**Scientist:** This site on Arabidopsis SKP1-like protein 14 mixes nonpolar patches with charged side chains and exposed backbone. How does a helical minibinder cover the former while satisfying the latter?

The target: MSSNKIVLSSSDGESFEVEEAVARKLKIVEHMIEDDCVVTEVPLQNVTGKILSIVVEYCKKHVVDEESDEFKTWDEEFMKKFDQPTVFQLLLAANYLNIKGLLDLSAQTVADRIKDKTPEEIREIFNIENDFTPEEEAAVRKENAWAFE

The starting binder: SRIERIEERIEQVKENASLFFMVIKRHLKRMIRYVRENENELSEEEKERRIEQLRERHREIKEKLREIFRELIEELIEEINQ

Predicted complex (target, then binder):
Amino acid sequence: MSSNKIVLSSSDGESFEVEEAVARKLKIVEHMIEDDCVVTEVPLQNVTGKILSIVVEYCKKHVVDEESDEFKTWDEEFMKKFDQPTVFQLLLAANYLNIKGLLDLSAQTVADRIKDKTPEEIREIFNIENDFTPEEEAAVRKENAWAFE
Amino acid sequence: SRIERIEERIEQVKENASLFFMVIKRHLKRMIRYVRENENELSEEEKERRIEQLRERHREIKEKLREIFRELIEELIEEINQ
Repeated sequence: MSSNKIVLSSSDGESFEVEEAVARKLKIVEHMIEDDCVVTEVPLQNVTGKILSIVVEYCKKHVVDEESDEFKTWDEEFMKKFDQPTVFQLLLAANYLNIKGLLDLSAQTVADRIKDKTPEEIREIFNIENDFTPEEEAAVRKENAWAFE
Repeated sequence: SRIERIEERIEQVKENASLFFMVIKRHLKRMIRYVRENENELSEEEKERRIEQLRERHREIKEKLREIFRELIEELIEEINQ
């Protein structure tokens, strides 16, 4: 059992000291340790301190790899604390850091929250009208049409 | 009718998923631009390797969301069959 502490550093300079077992939930960190790197501090260039603090909280709860109804309940209550932009940032961070459980949770949360909104609400939340031409929208729809076959 | 309302909900889910794929595509485009414009210490080969990693991560998110949205649509189709 490792008792070592690892410091995770966010893109905006915040630091989080965690047990090695917690840090290993980030596959980037696990691979560094398995490659026999001396790991005491890991800079994470694409994750802000706000988002990293949330990721760390998730990883501490899930340091043991098991599933139970209590973990599902905790996960649901955990995600309720965050607005849609934050859930989107968690999705991106979990993918970047390769944290499968958080990726799955965040993706399901996004889908659950947007399924009942109008398309106009989605455009407003994400400010889509200002960033895409009609031609770009058509291209994205064509690119993803196979997903709904 | 009930069936028509469920079919409208299916189309709404598809539309909302398409809009969210646009949000994810926008994020990818911004990250690629950042690598090209701001990591000037990297060679062109290293920049392209980073960009390909970003494209791979983008495909992974799309695949996960496609799975989830397909499942939501299948649930709505089951409502028609009740």

**Colleague:** We can compare variants. Their structures and the effects on binding all come from computational predictions of the interface, not from measurements.

**Scientist:** Take F20G/M22I/R26H/R70M in the binder. What do the original residues do?

**Colleague:** Phe20 fills a nonpolar patch around target Phe88, and Met22 rests on target Phe132. Arg26 pairs with target Asp131, and both it and Arg70 hydrogen-bond to target backbone. The variant is predicted to bind far worse. It has no reliable placement, so lost packing and hydrogen bonds are only a plausible explanation, with no single change to blame.

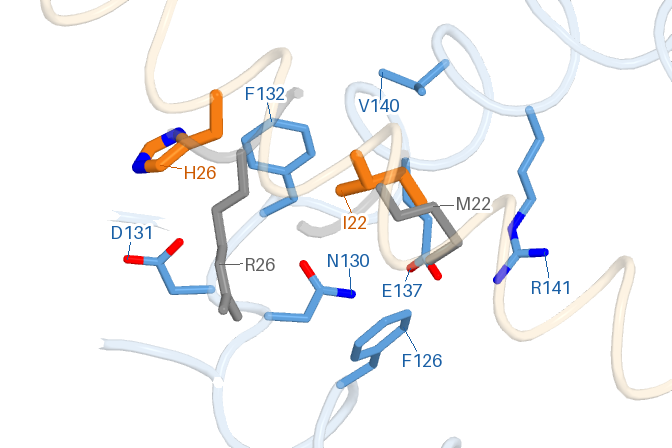
M22I and R26H near target Asp131 and Phe132, with old side chains gray, new ones orange and target residues blue. In every panel, a dashed line is a polar contact in that particular model; the text goes by what most predictions agree on, which may be fewer bonds.

**Scientist:** What about F20L alone?

**Colleague:** Phe20 touches target Phe88, Leu91, Val110, Ile114 and Phe126. Predicted binding is essentially unchanged, so the starting design stays. Leucine still reaches Phe88, Val110 and Ile114, suggesting that this patch does not require an aromatic ring.

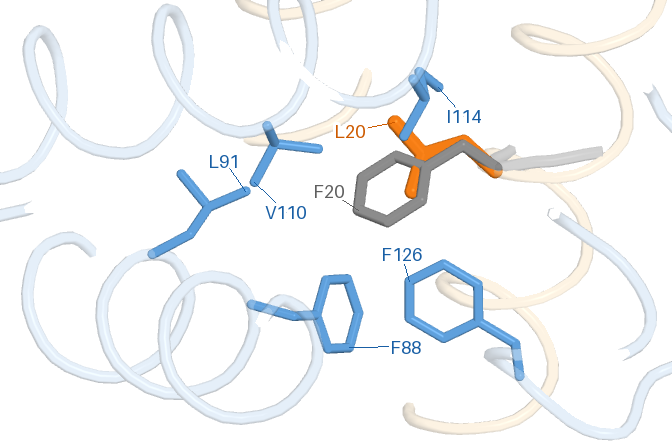
F20L among target Phe88, Val110 and Ile114.

**Scientist:** And R26K?

**Colleague:** Besides pairing with target Asp131, Arg26 bonds to the backbone of target Phe126 and Asn127. The change is predicted to weaken binding. Lysine bonds to the Asp131 backbone and pairs with target Glu136 instead. The charge survives, but a single amino group probably cannot reproduce the network made by arginine's broad guanidinium group.

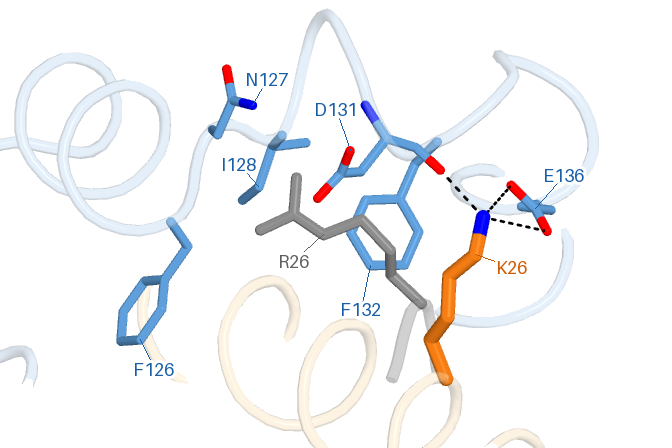
R26K beside target Phe126, Asn127, Asp131 and Glu136.

**Scientist:** How does R57L/E63K/I80L fare on the binder's second helix?

**Colleague:** Arg57 lies against target Asn95, Glu63 grazes target Trp146, and Ile80 has no regular partner. This trial scores far below the start. Leu57 contacts target Asn95 and Tyr96, but binder Glu60 loses its hydrogen bond to Asn95, and salt bridges disappear elsewhere. Those polar losses may matter, though the changes cannot be separated.

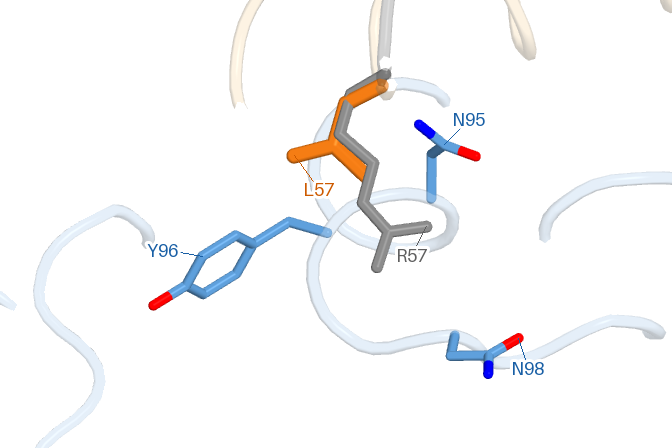
R57L near target Asn95, Tyr96 and Asn98.

**Scientist:** What happens with I61N?

**Colleague:** Ile61 sits against target Leu91 and Asn95. Predicted binding is greatly reduced. Asparagine keeps only the Leu91 contact, and neighbouring binder Glu60 again loses its hydrogen bond. Placing an amide against leucine likely sheds water without supplying a polar partner in return.

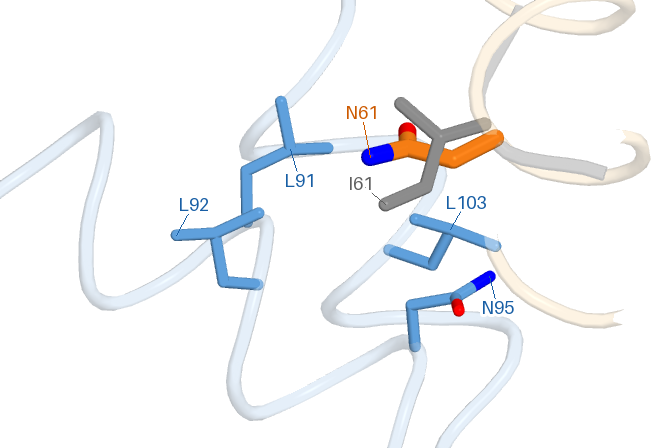
I61N beside target Leu91 and Asn95.

**Scientist:** And N16L, on the first helix?

**Colleague:** Asn16 hydrogen-bonds to the backbone of target Ile114 and Lys117 and touches Ile122. The variant is predicted to bind worse. Leucine meets target Pro119 and Ile122, but its side chain cannot form hydrogen bonds, and the packing apparently fails to replace them.

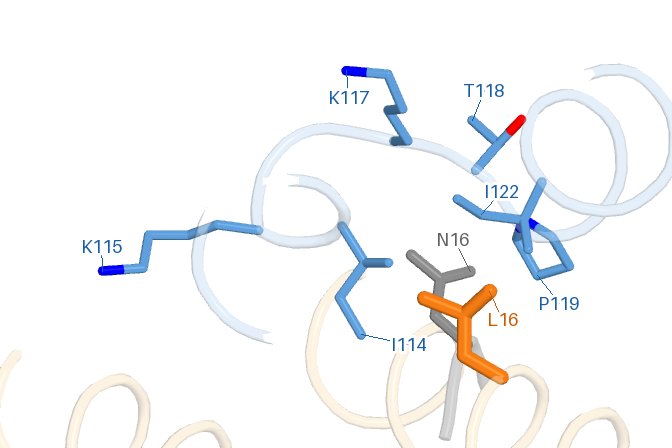
N16L near target Ile114, Lys117, Pro119 and Ile122.

**Scientist:** What does R9H/F20L/I61L do?

**Colleague:** Arg9 only brushes target Asp116, Phe20 occupies the nonpolar patch, and Ile61 meets target Leu91 and Asn95. The combination is predicted to strengthen binding and becomes the best design so far. His9 hydrogen-bonds to target Asp116 and the Lys115 backbone, Leu20 stays in the patch, and Leu61 retains isoleucine's partners. Since F20L alone is neutral, the histidine's bonds or Leu61's shape may be responsible, but neither is isolated.

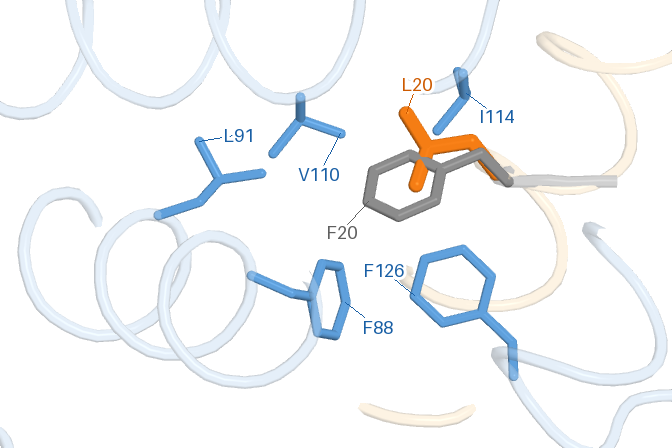
F20L against target Phe88, Val110 and Ile114.

**Scientist:** Building on that, what about E8R/H9R/K62I/R66K?

**Colleague:** Glu8 has no lasting target contact, and His9 makes the bonds just described. Lys62 pairs with target Glu143, while Arg66 lies on target Trp146 and Ala147. Predicted binding is about the same, and the changes are not kept. Ile62 gives up the salt bridge, but Arg9 forms one with target Asp116 and Lys66 bonds to target Asn144, so gains and losses may cancel.

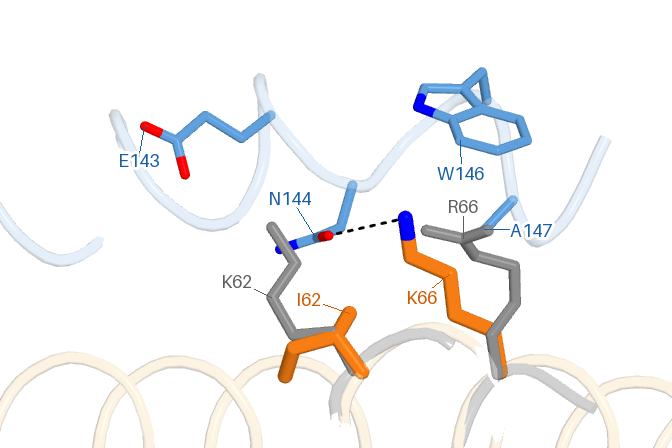
R66K and K62I near target Glu143, Asn144 and Trp146.

**Scientist:** Suppose the set is H9R/Q12M/R26K/R66K.

**Colleague:** His9, Gln12 and Arg26 all bond to target backbone, Gln12 at Lys115 and Lys117, and Arg66 leans on target Trp146 and Ala147. This scores below the best design so far. Arg9 keeps a backbone bond and Lys66 still meets Trp146, but Met12 trades hydrogen bonds for packing against target Thr118 and Pro119. Lys26 again turns to target Glu136. Either of those shifts could contribute.

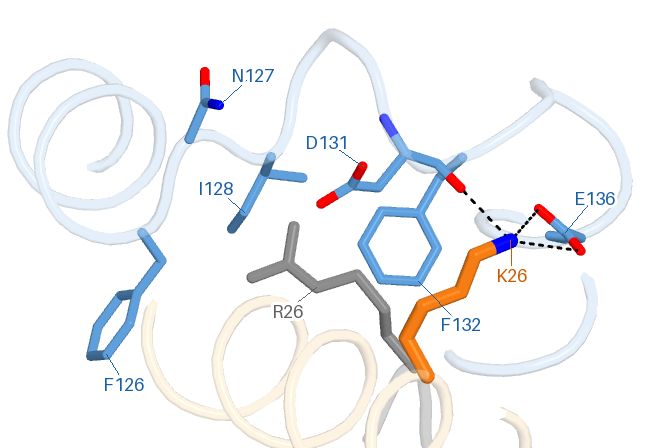
R26K near target Asp131, Phe132 and Glu136.

**Scientist:** How about M22A/K29Q/M31N/K62I?

**Colleague:** Met22 covers target Phe132, Glu137 and Val140, and Met31 touches target Asn46. Lys29 and Lys62 pair with target Glu136 and Glu143, respectively. The variant scores about level and is not adopted. Ala22 still reaches Phe132 and Val140, while the other replacements scarcely meet the target. Those salt bridges seem dispensable here, perhaps because water competes for the charges.

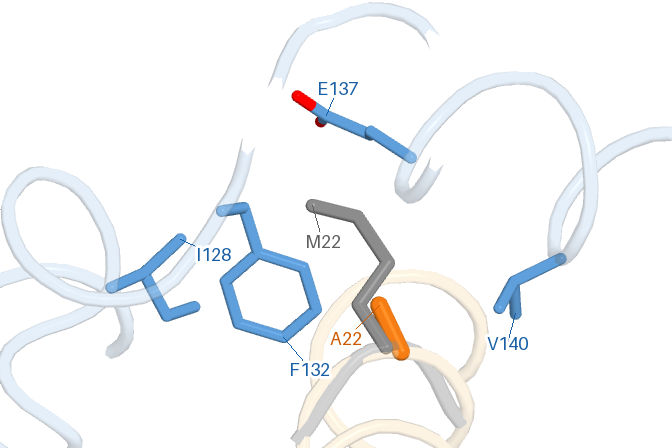
M22A beside target Phe132, Glu137 and Val140.

**Scientist:** And H9R/Q12R/M22A/K62I?

**Colleague:** His9 and Gln12 hold the target backbone around Lys115, Met22 covers target Phe132, and Lys62 pairs with target Glu143. These changes are predicted to destabilize the complex. Both arginines engage target Asp116, giving up the bonds to the Lys115 and Lys117 backbone, while Ala22 keeps Phe132 and Ile62 meets target Trp146. The other changes all appear in neutral trials, so suspicion falls on Q12R, without proof.

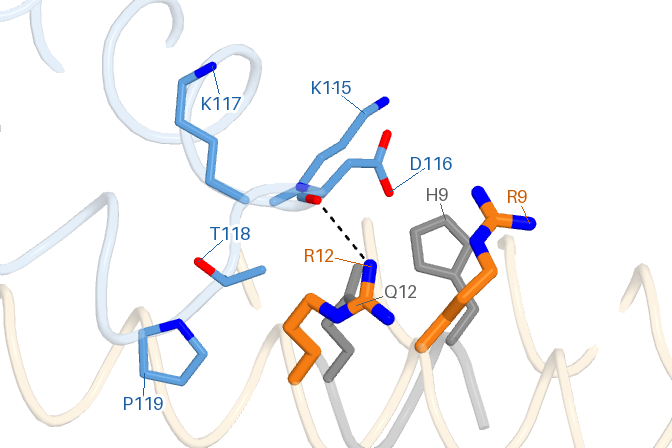
Q12R and H9R along target Lys115, Asp116 and Lys117.

**Scientist:** What comes of A17I/L19F/I24F?

**Colleague:** Ala17 touches target Phe148, Leu19 nestles among target Pro119, Ile122, Arg123 and Ile128, and Ile24 meets target Phe88. Predicted binding is sharply reduced. Ile17 keeps its partner and Phe24 adds target Leu91 and Leu92, but Phe19 loses Ile122 and Ile128. Binder Leu20 and Val23 also lose contacts, suggesting that the combined bulk disturbs a close fit.

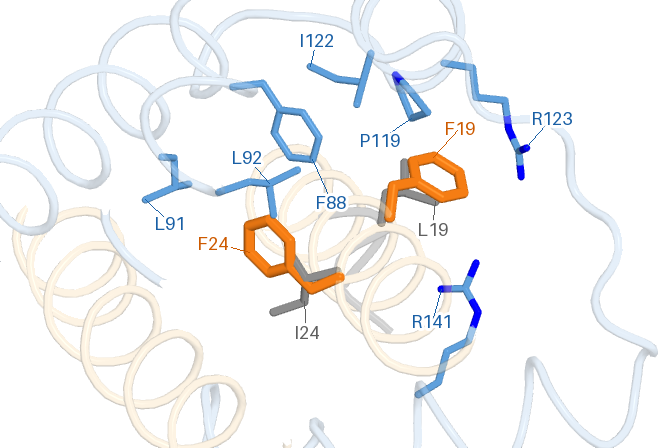
L19F and I24F with target Phe88, Leu92, Pro119 and Ile122.

**Scientist:** Where does R26K/K62L/R66K/L72F land?

**Colleague:** Arg26 and Lys62 pair with target Asp131 and Glu143, Arg66 rests on target Trp146, and Leu72 touches target Lys115. Predicted binding hardly moves, so the best design so far stands. Lys26 and Leu62 lack those salt bridges and Lys66 makes only glancing contact, while Phe72 spreads over target Ala111, Asp112 and Lys115. That packing might offset the cost seen with R26K alone.

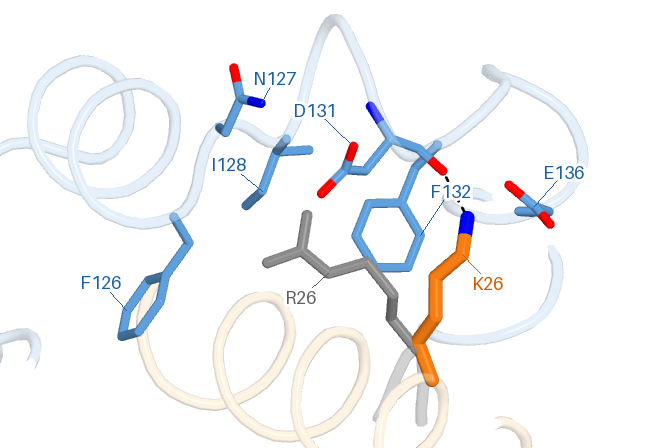
R26K with target Phe126, Asp131 and Phe132.

**Scientist:** What about Q53Y?

**Colleague:** Gln53 makes no consistent contact with the target. The variant is predicted to bind slightly better, and the change is carried forward. Tyrosine lies against target Ile28 and Tyr96 and hydrogen-bonds to the Tyr96 backbone. Its ring and hydroxyl probably extend the interface to a surface that glutamine leaves unused.

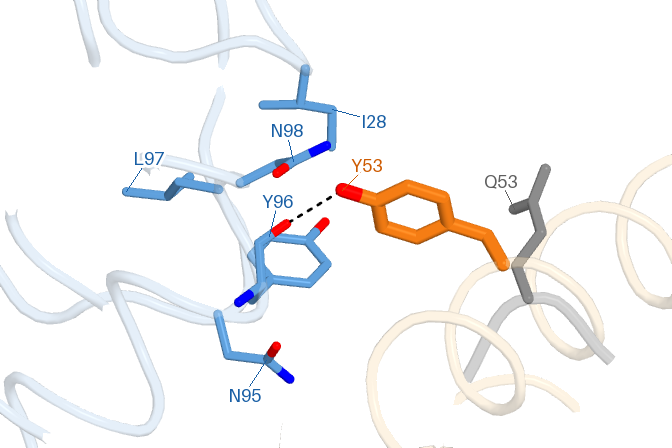
Q53Y beside target Ile28 and Tyr96.

**Scientist:** And S18M/R50K/K64L on top of that?

**Colleague:** Ser18 and Arg50 skim target Val140 and Gln45, respectively, while Lys64 forms a salt bridge with target Asp104. This set is predicted to weaken binding. Met18 gains packing around target Val140 and Phe148, and Lys50 has no steady partner. Leu64 shifts to target Leu91, Leu92 and Asn95, and binder Leu20 loses target Phe88 and Val110. The missing bridge and looser central packing may outweigh the gains.

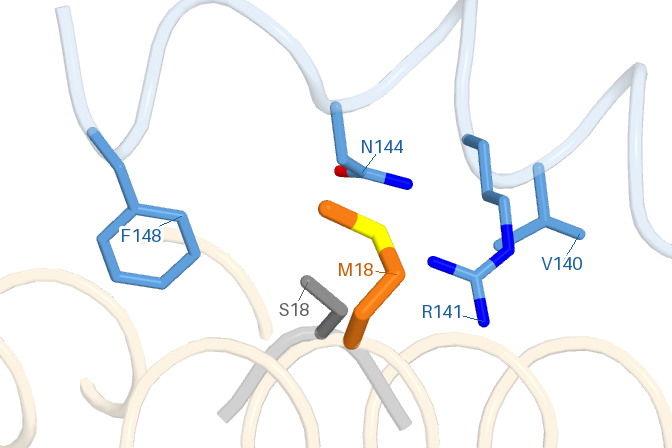
S18M among target Val140, Arg141, Asn144 and Phe148.

**Scientist:** How does S18M/R50K/R66K/I77R compare?

**Colleague:** Ser18 and Arg50 again start with faint contacts. Arg66 bonds to target Asn144 and rests on Trp146 and Ala147, and Ile77 has no stable target partner. This scores slightly above the best design so far and is kept. Met18 lies against target Asn144 and Phe148, Lys66 retains Trp146 and Ala147, and Lys50 and Arg77 only brush the target. Methionine's packing is a plausible contributor. The comparison also points to K64L as the previous trial's liability, without isolating it.

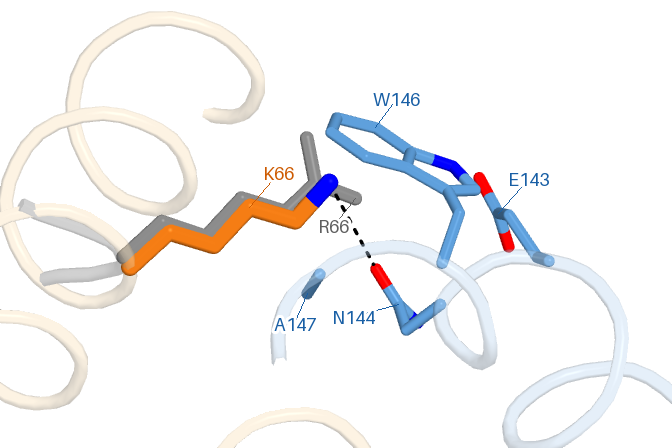
R66K near target Asn144, Trp146 and Ala147.

**Scientist:** Which design is best overall?

**Colleague:** That one, carrying R9H/S18M/F20L/R50K/Q53Y/I61L/R66K/I77R. It is predicted to bind far better than the start.

Its sequence: SRIERIEEHIEQVKENAMLLFMVIKRHLKRMIRYVRENENELSEEEKERKIEYLRERHRELKEKLKEIFRELIEELREEINQ

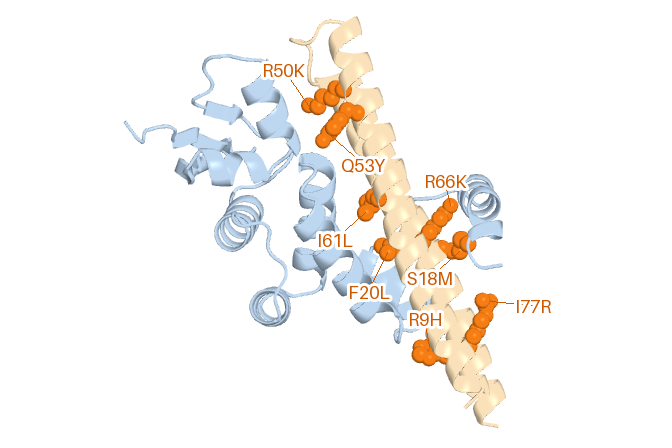
The whole final complex, with the target pale blue, the binder pale orange and side chains that differ from the start as orange spheres.

**Scientist:** So what does this target want from a binder?

**Colleague:** The predictions favor a closely fitted nonpolar centre: binder Leu19 against target Ile122 and Ile128, leucine or phenylalanine at binder position 20 against target Phe88, and leucine or isoleucine at 61 beside target Leu91.

Around it, they favor side chains that hydrogen-bond to target backbone. The clearest cases are binder Asn16 and Arg26, while support for His9 and Gln12 comes only from combined changes. Binder Tyr53 adds a little at the edge, Met18 may do likewise, and Lys64 seems worth keeping opposite target Asp104. Binder positions 22, 29, 31, 62 and 66 appear more tolerant.

They disfavor a polar amide at 61, leucine at 16 and lysine as a simple substitute for Arg26. Glycine at 20 and added bulk across 17, 19 and 24 are also suspect, though each comes from a combined trial. Matching the target's shape and polar groups appears to count for more than merely adding contact.